A lone arginine, in a loop just beyond a helix, stood out at the site that this antibody Fv faced on a UpxY family transcription antiterminator from Bacteroidales. All structures and binding effects here were computed rather than measured, and may be mistaken.

Target sequence: MEKENENMHWYVMRTLGRFCETGVKQKLDSCGIRYYQAMKTVVRTLKGKKVISNEPVIPNLLFVYGSKESILPHTAVGKNFQFVYNRCSGKQADCLIVPTKAMDDFIRVADSKEKTRIFMPEEVQLTQGQRIRMIGGALDGVEGYFVKMRGNRRKTLVVVLDGLFGISAGVEPDMVEILN

Starting Fv: VH: QVQLQQSDAELVKPGASVKISCKASGYTDTDYQMHWVKQKPEQGLEWIGYINFYDLKTKYNEKFKGKATLTADKSSSTAYMQLNSLTSEDSAVYFCKMLPFDYWGQGTTLTVSS VL: DIVMTQSQKFMSTSLGNRVSVTCKASQNVGDIVAWFQQKPGQSPKTLIYSADIRASGVPDRFTGSGSGTDFTLTINNVQSEDLAEYFCQQQFKSNSTFGGGTKLEIK

Folding the sequences together gives this model.
Amino acid sequence: MEKENENMHWYVMRTLGRFCETGVKQKLDSCGIRYYQAMKTVVRTLKGKKVISNEPVIPNLLFVYGSKESILPHTAVGKNFQFVYNRCSGKQADCLIVPTKAMDDFIRVADSKEKTRIFMPEEVQLTQGQRIRMIGGALDGVEGYFVKMRGNRRKTLVVVLDGLFGISAGVEPDMVEILN
Amino acid sequence: QVQLQQSDAELVKPGASVKISCKASGYTDTDYQMHWVKQKPEQGLEWIGYINFYDLKTKYNEKFKGKATLTADKSSSTAYMQLNSLTSEDSAVYFCKMLPFDYWGQGTTLTVSS
Amino acid sequence: DIVMTQSQKFMSTSLGNRVSVTCKASQNVGDIVAWFQQKPGQSPKTLIYSADIRASGVPDRFTGSGSGTDFTLTINNVQSEDLAEYFCQQQFKSNSTFGGGTKLEIK
Repeated sequence: MEKENENMHWYVMRTLGRFCETGVKQKLDSCGIRYYQAMKTVVRTLKGKKVISNEPVIPNLLFVYGSKESILPHTAVGKNFQFVYNRCSGKQADCLIVPTKAMDDFIRVADSKEKTRIFMPEEVQLTQGQRIRMIGGALDGVEGYFVKMRGNRRKTLVVVLDGLFGISAGVEPDMVEILN
Repeated sequence: QVQLQQSDAELVKPGASVKISCKASGYTDTDYQMHWVKQKPEQGLEWIGYINFYDLKTKYNEKFKGKATLTADKSSSTAYMQLNSLTSEDSAVYFCKMLPFDYWGQGTTLTVSS
Repeated sequence: DIVMTQSQKFMSTSLGNRVSVTCKASQNVGDIVAWFQQKPGQSPKTLIYSADIRASGVPDRFTGSGSGTDFTLTINNVQSEDLAEYFCQQQFKSNSTFGGGTKLEIK
């Protein structure tokens, strides 16, 4: 008997075409398939007035939780939905997966009240940071790096989705647990 | 193998409330939704709503807002549906259904009789 | 609410035949339609979701088709255990609705 959680992963997925996201999300919702899309607040000035909008960090990119068997039928030709693959070799590439803890912690930071910033991997040197676990507060149990970001006087909590992007939180923890 | 076990049939009086349970066994993760469906013999099936186990958020059919309240206990893998202010129109078989795994409970018969 | 209409309440067939159960939506629901089988005295069982995707463990003689407003469940090579009532459901709007059902009888 196969363990039910061993086949469950956060897959990186892409919708095909800029008008297909809503339809794909509706289908995932109807099937009870959990998904997440990283969003950012964008402020624009239009004719002297501020317009605030909430936009995807990467258009058409979704994180989808499930087994490959449950997700694969939704990627058939004409469904406008596909896996993102690793480009690791000249052979058959594997589906791009995000570790569950990292994804869950990313979502918690993104949904928090804290001032957050999305960043690309090249914007920070994680080897200069200390791995930590937050103790107490709204982000209790969140794991990441405590590292100095450009433009900040103090180190901040950073949660990274390897090979994609990360999120920083403007929080000063009272207590942390040092991780190796 | 996942099984959904619902609580026993209920015979209640008009105006009372009832709480129907649905326990998932063989699955301990919280990454699913529990849906509830009403079936009357000659009126077919009606979708009531669902609860997400991973964040406990709910959605309801507008027809059942105020009538049904959906809750869940993550630690026991049990979903609950409370039905309030019962009338004879609430007499039905009620099913729970787990998504995305597509398992159905055996049904709970509710009879509302004066 | 979106009304799902199954125009035939009863259908009768013989073993080995092919039958088609139809379902019409009152407005466009894309392909977000499921089909269920309910045998007498039993819980429903999901056959098809997203119009054409078979649920796990469902025989390949069951197929679903359609998009927009017109949907069909096709049963090839009908077996005696297919004696049941068949329902469609739209899952397009959060206020999900079911068709009235089609009872299939095996001669």

Numbering is sequential along each chain and follows no antibody scheme. In the starting model, the heavy chain covered that arginine, target R34, along with G32 and Y65, while the light chain lay against the target's Q26–C31 helical stretch and reached P73, H74 and K79. Each round was compared with the baseline, the best design up to that point.

## Round 1: three positions across both chains

Heavy-chain D31L with light-chain Y49P/S50K gave predicted binding far weaker than the baseline's. Heavy-chain D31 had made a salt bridge to target R34 and a hydrogen bond to Y65, while light-chain Y49 had rested on target C31 and H74, and light-chain S50 on target K27. The variant could not be placed reliably. A framework proline and a lysine facing another lysine were both plausible liabilities, but neither was tested alone.

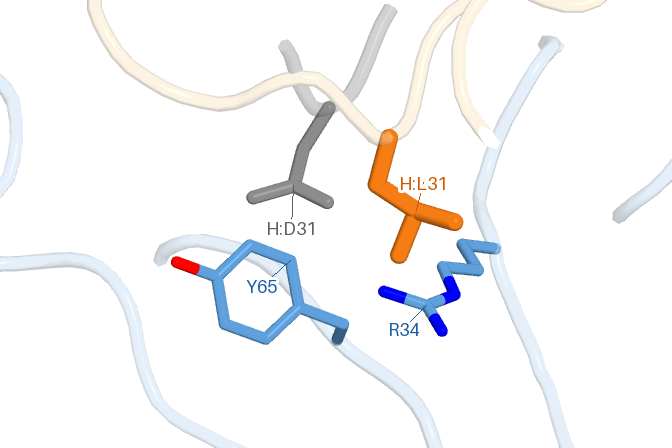
Heavy-chain D31L laid onto the earlier pose, with the old side chain gray, the new one orange, and target R34 and Y65 blue. Throughout, dashed lines are the polar contacts of just the one model drawn; the text counts only contacts that most of the models share.

## Round 2: light-chain position 32

For light-chain I32Y, the computation gave much weaker binding. The CDR-L1 isoleucine had packed against target Q26 and K27, and with tyrosine no dependable pose emerged. The aromatic ring probably needed more room than the helix surface left.

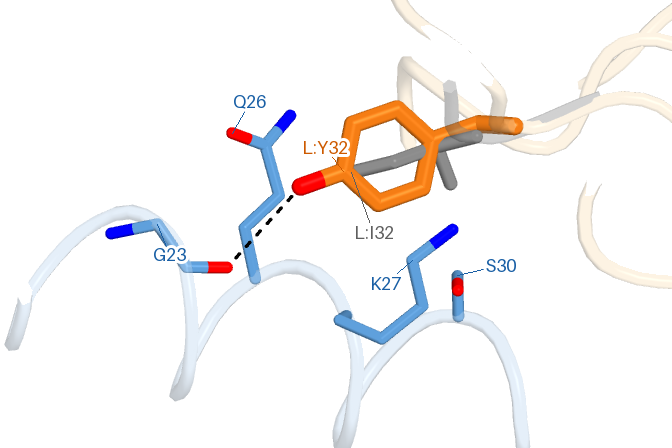
Light-chain I32Y beside target G23, Q26, K27 and S30.

## Round 3: light-chain position 31

The Fv bearing light-chain D31E was predicted to engage the target more tightly, and became the baseline. The CDR-L1 aspartate had formed salt bridges with target K27 and K79. Glutamate kept only the K27 bridge but also packed against that lysine, so its extra methylene may have allowed a more comfortable pairing.

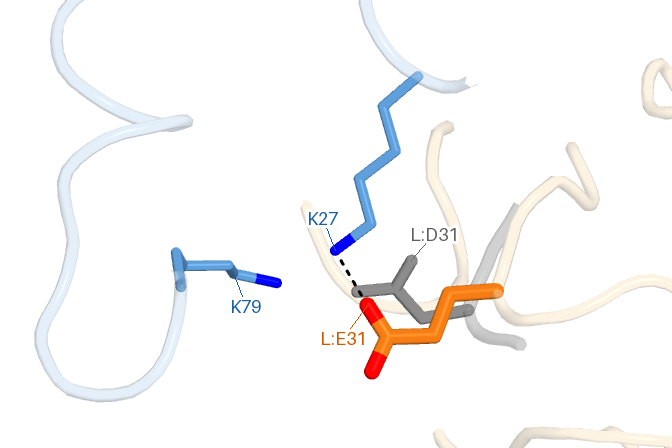
Light-chain D31E with target K27 and K79.

## Round 4: heavy-chain position 33

Heavy-chain Q33V sent modelled binding sharply down. This CDR-H1 glutamine had only grazed target G32, yet the valine variant had no convincing pose. So slight a contact did not explain the loss; perhaps the glutamine supported the surrounding antibody loops.

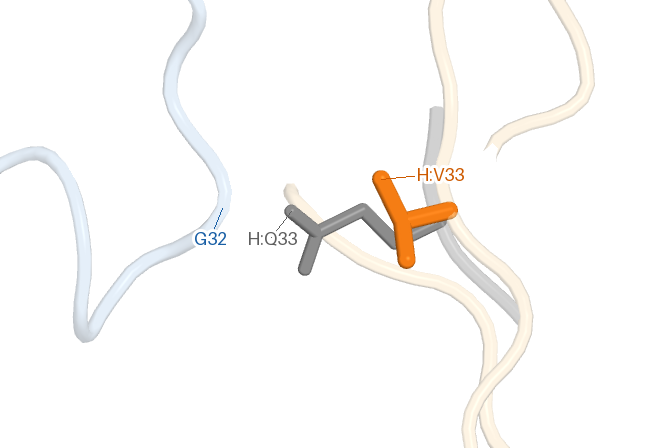
Heavy-chain Q33V laid onto the earlier pose, near target G32.

## Round 5: light-chain position 91

Light-chain Q91W came out far behind the baseline in the prediction. The CDR-L3 glutamine had sat against target S30, and the variant could not be docked with confidence. Tryptophan was probably too bulky for a position so close to the helix.

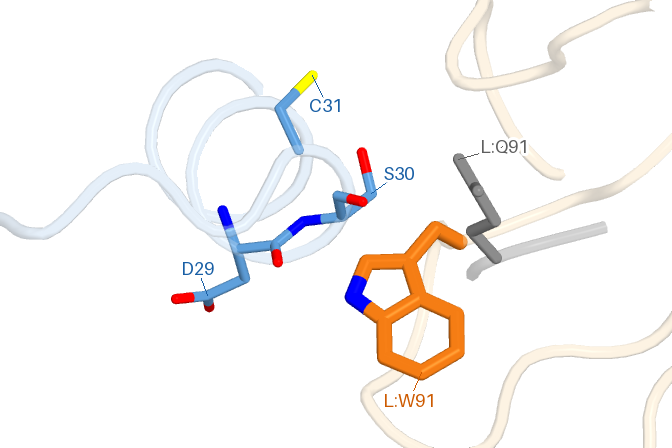
Light-chain Q91W laid onto the earlier pose, with target D29, S30 and C31.

## Round 6: light-chain position 53

With light-chain I53V, recognition of the target was expected to deteriorate. Isoleucine in CDR-L2 had spanned target P73 and H74, whereas valine reached only P73. Being one carbon shorter, it presumably fitted this patch less snugly.

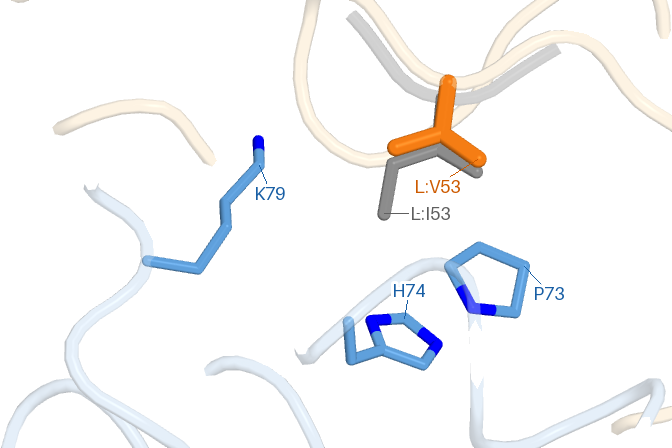
Light-chain I53V near target P73, H74 and K79.

## Round 7: heavy-chain position 101

The heavy-chain F101Y variant had predicted binding on par with the baseline's. The CDR-H3 phenylalanine had packed against target M8, while the more polar tyrosine merely brushed M8 and S67. Elsewhere, heavy-chain D29 picked up target M8 and heavy-chain Y54 gained a hydrogen bond to target R34, which may have compensated. The mutation was not kept.

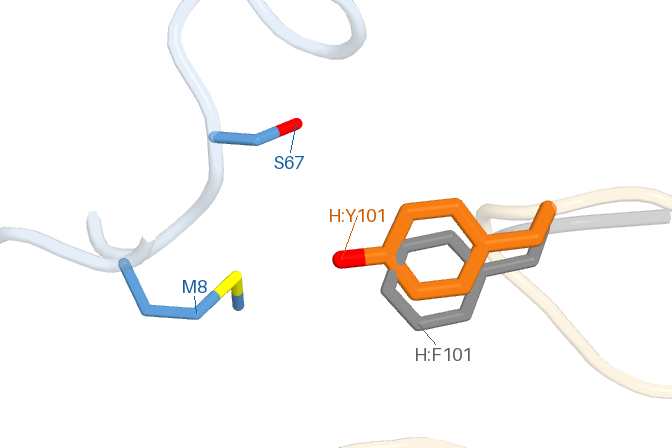
Heavy-chain F101Y with target M8 and S67.

## Round 8: CDR-H2 and CDR-L3

For heavy-chain N52D with light-chain Q91T/F92Y, computed binding was much weaker. Heavy-chain N52 had made no lasting contact, while light-chain Q91 and F92 had lain against target S30 and Q26, respectively. With no reliable pose and three simultaneous changes, the loss could not be assigned to any one.

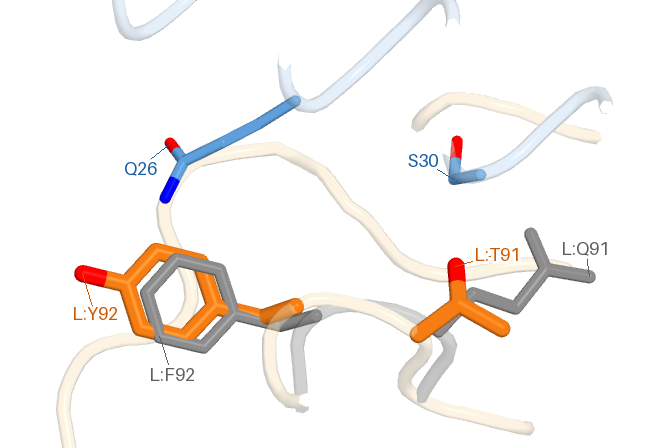
Light-chain Q91T/F92Y beside target Q26 and S30.

## Round 9: heavy-chain position 31

The Fv carrying heavy-chain D31N held the target more tightly in the model, and the mutation joined light-chain D31E in the baseline. Asparagine replaced the salt bridge to target R34 with a hydrogen bond and stayed against Y65. Heavy-chain D29 and L99 also gained packing on target Y65 and G32, respectively. A neutral amide is cheaper to bury than a carboxylate, which may have outweighed the lost charge pair.

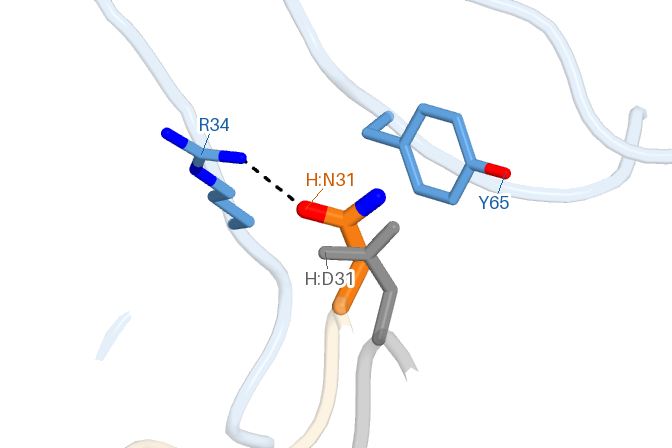
Heavy-chain D31N with target R34 and Y65.

## Round 10: heavy-chain position 54

Heavy-chain Y54E took predicted binding far below the baseline. The CDR-H2 tyrosine had lain against target R34, but glutamate found no steady partner despite its complementary charge. The arginine seemed better served here by a broad ring to lean on.

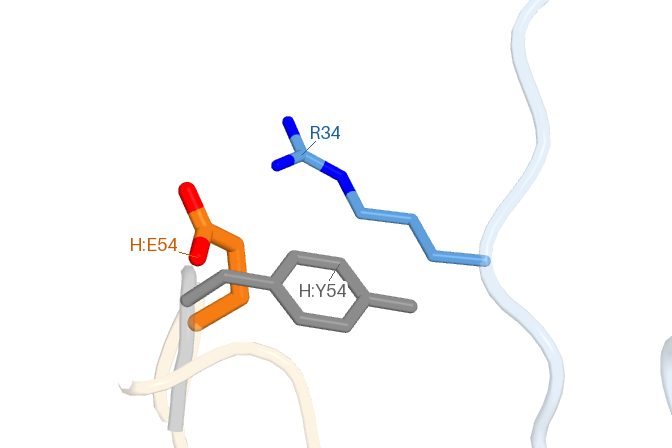
Heavy-chain Y54E near target R34.

## Round 11: heavy-chain position 26

Heavy-chain G26K came out level with the baseline in computed binding. Neither glycine nor lysine at this CDR-H1 position touched the target consistently, so the added side chain probably stayed in solvent. Glycine was retained.

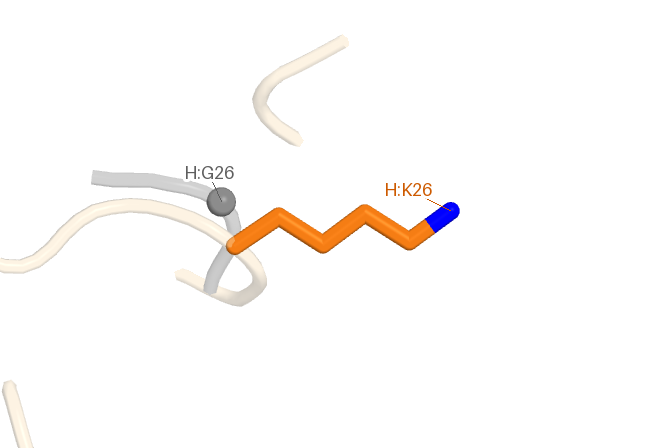
Heavy-chain G26K, with no target residue close enough to draw.

## Round 12: CDR-H3, CDR-L1 and CDR-L3

With heavy-chain D102H and light-chain I32L/Q91T, recognition was predicted to improve, and all three entered the baseline. Light-chain L32 kept the packing on target Q26 and K27 and added S30. Where glutamine had only packed against S30, light-chain T91 also hydrogen-bonded to it, including through backbone. Heavy-chain position 102 made no steady contact before or after.

Heavy-chain N31 gained packing on target R34, while packing was lost between heavy-chain L99 and target C31, light-chain E31 and target K27, and light-chain Y49 and target H74. A better fit around S30 was a plausible source of the gain, though no mutation was isolated, and Q91T had also been in the unfavorable round 8 combination.

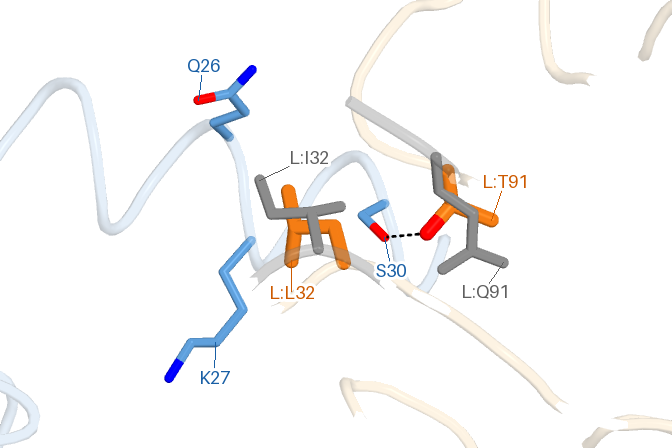
Light-chain I32L/Q91T with target Q26, K27 and S30.

## Round 13: heavy-chain position 99

Heavy-chain L99F brought modelled binding steeply down. The CDR-H3 leucine had rested on target G32, and the phenylalanine variant found no trustworthy pose. Packing against glycine means approaching the backbone itself, which likely left little room for a rigid ring.

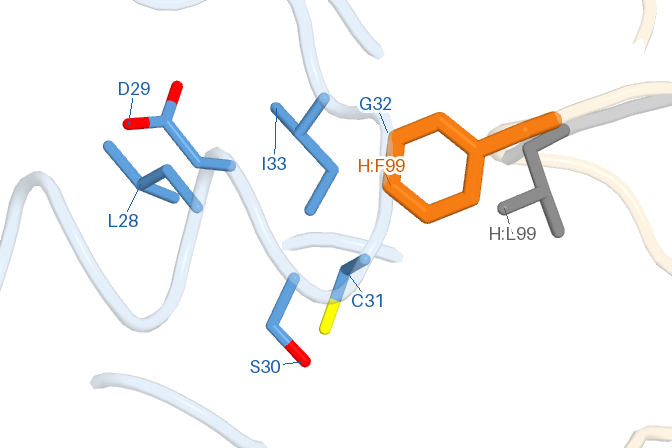
Heavy-chain L99F laid onto the earlier pose, with target L28 through I33.

## Round 14: two heavy-chain loops and the light-chain framework

Heavy-chain Y27F/L99I with light-chain Y49W finished far behind the baseline in predicted binding. Heavy-chain F27 only skimmed target N5, where tyrosine had packed, and I99 kept leucine's contact with target G32. Light-chain W49 held target C31 and added H74, but light-chain F92 lost its backbone hydrogen bond to target Q26. The losses may have mattered more than the gain, though their individual causes remained unresolved.

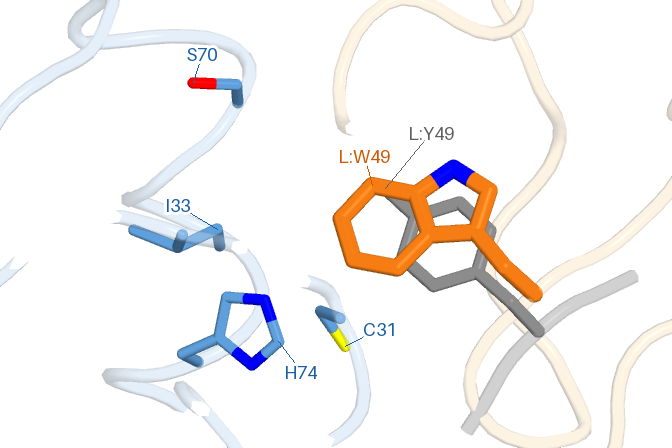
Light-chain Y49W among target C31, I33, S70 and H74.

## Round 15: CDR-H1, CDR-H2 and CDR-L2

Heavy-chain G26L/Y54M with light-chain I53M gave computed binding far weaker than the baseline's. Heavy-chain L26 lost glycine's faint touch on target M1, and M54 still lay against target R34, now without a ring. Light-chain M53 reached target H74 as well as P73, the only one isoleucine still contacted, while light-chain T91 lost a hydrogen bond to target S30. That loss, or the cost of ordering flexible methionines, could have contributed.

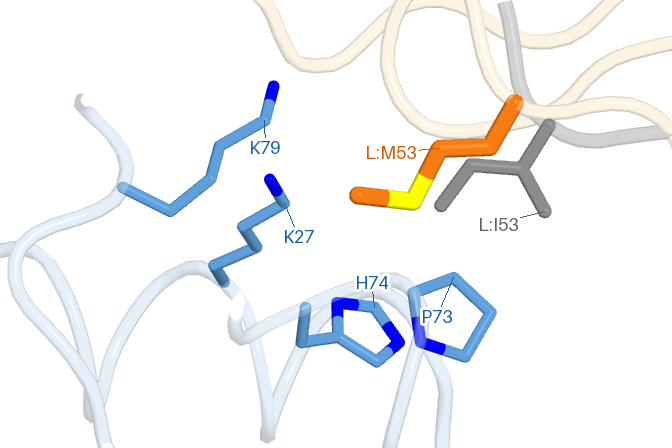
Light-chain I53M with target K27, P73, H74 and K79.

## The resulting design

The best design came from round 12 and was predicted to bind far better than the start. It carried heavy-chain D31N/D102H and light-chain D31E/I32L/Q91T.

Final Fv: VH: QVQLQQSDAELVKPGASVKISCKASGYTDTNYQMHWVKQKPEQGLEWIGYINFYDLKTKYNEKFKGKATLTADKSSSTAYMQLNSLTSEDSAVYFCKMLPFHYWGQGTTLTVSS VL: DIVMTQSQKFMSTSLGNRVSVTCKASQNVGELVAWFQQKPGQSPKTLIYSADIRASGVPDRFTGSGSGTDFTLTINNVQSEDLAEYFCQQTFKSNSTFGGGTKLEIK

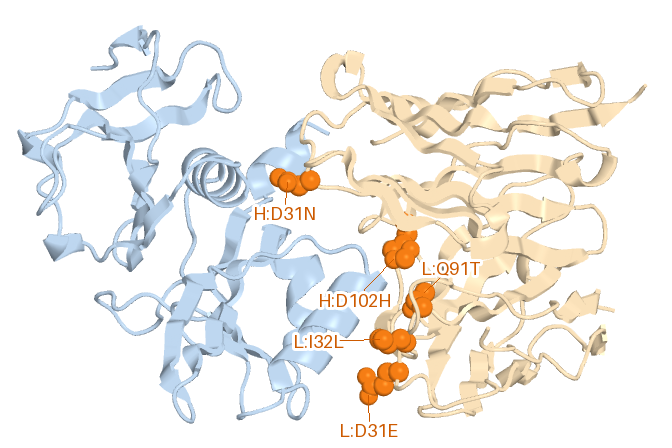
The whole final complex, with the target pale blue, the Fv pale orange and side chains that differ from the start as orange spheres.

## What this target wants

Around target R34 and Y65, the predictions favored a neutral hydrogen-bonding amide at heavy-chain 31 and tyrosine at heavy-chain 54. Against target G32 they favored leucine at heavy-chain 99, beside P100.

Along the target's Q26–S30 stretch, the preferred combination was an aliphatic leucine at light-chain 32, a small polar threonine at 91 and the original phenylalanine at 92. Light-chain 31 did better with the longer acid, glutamate, which paired first with target K27 and in the final model with K79. Light-chain 53 was best left as isoleucine over target P73.

The predictions argued against aromatic bulk at light-chain 32 and 91 or heavy-chain 99, glutamate at heavy-chain 54, and valine at heavy-chain 33 or light-chain 53. Overall, they favored modest changes that refined the fit, even when these gave up a salt bridge.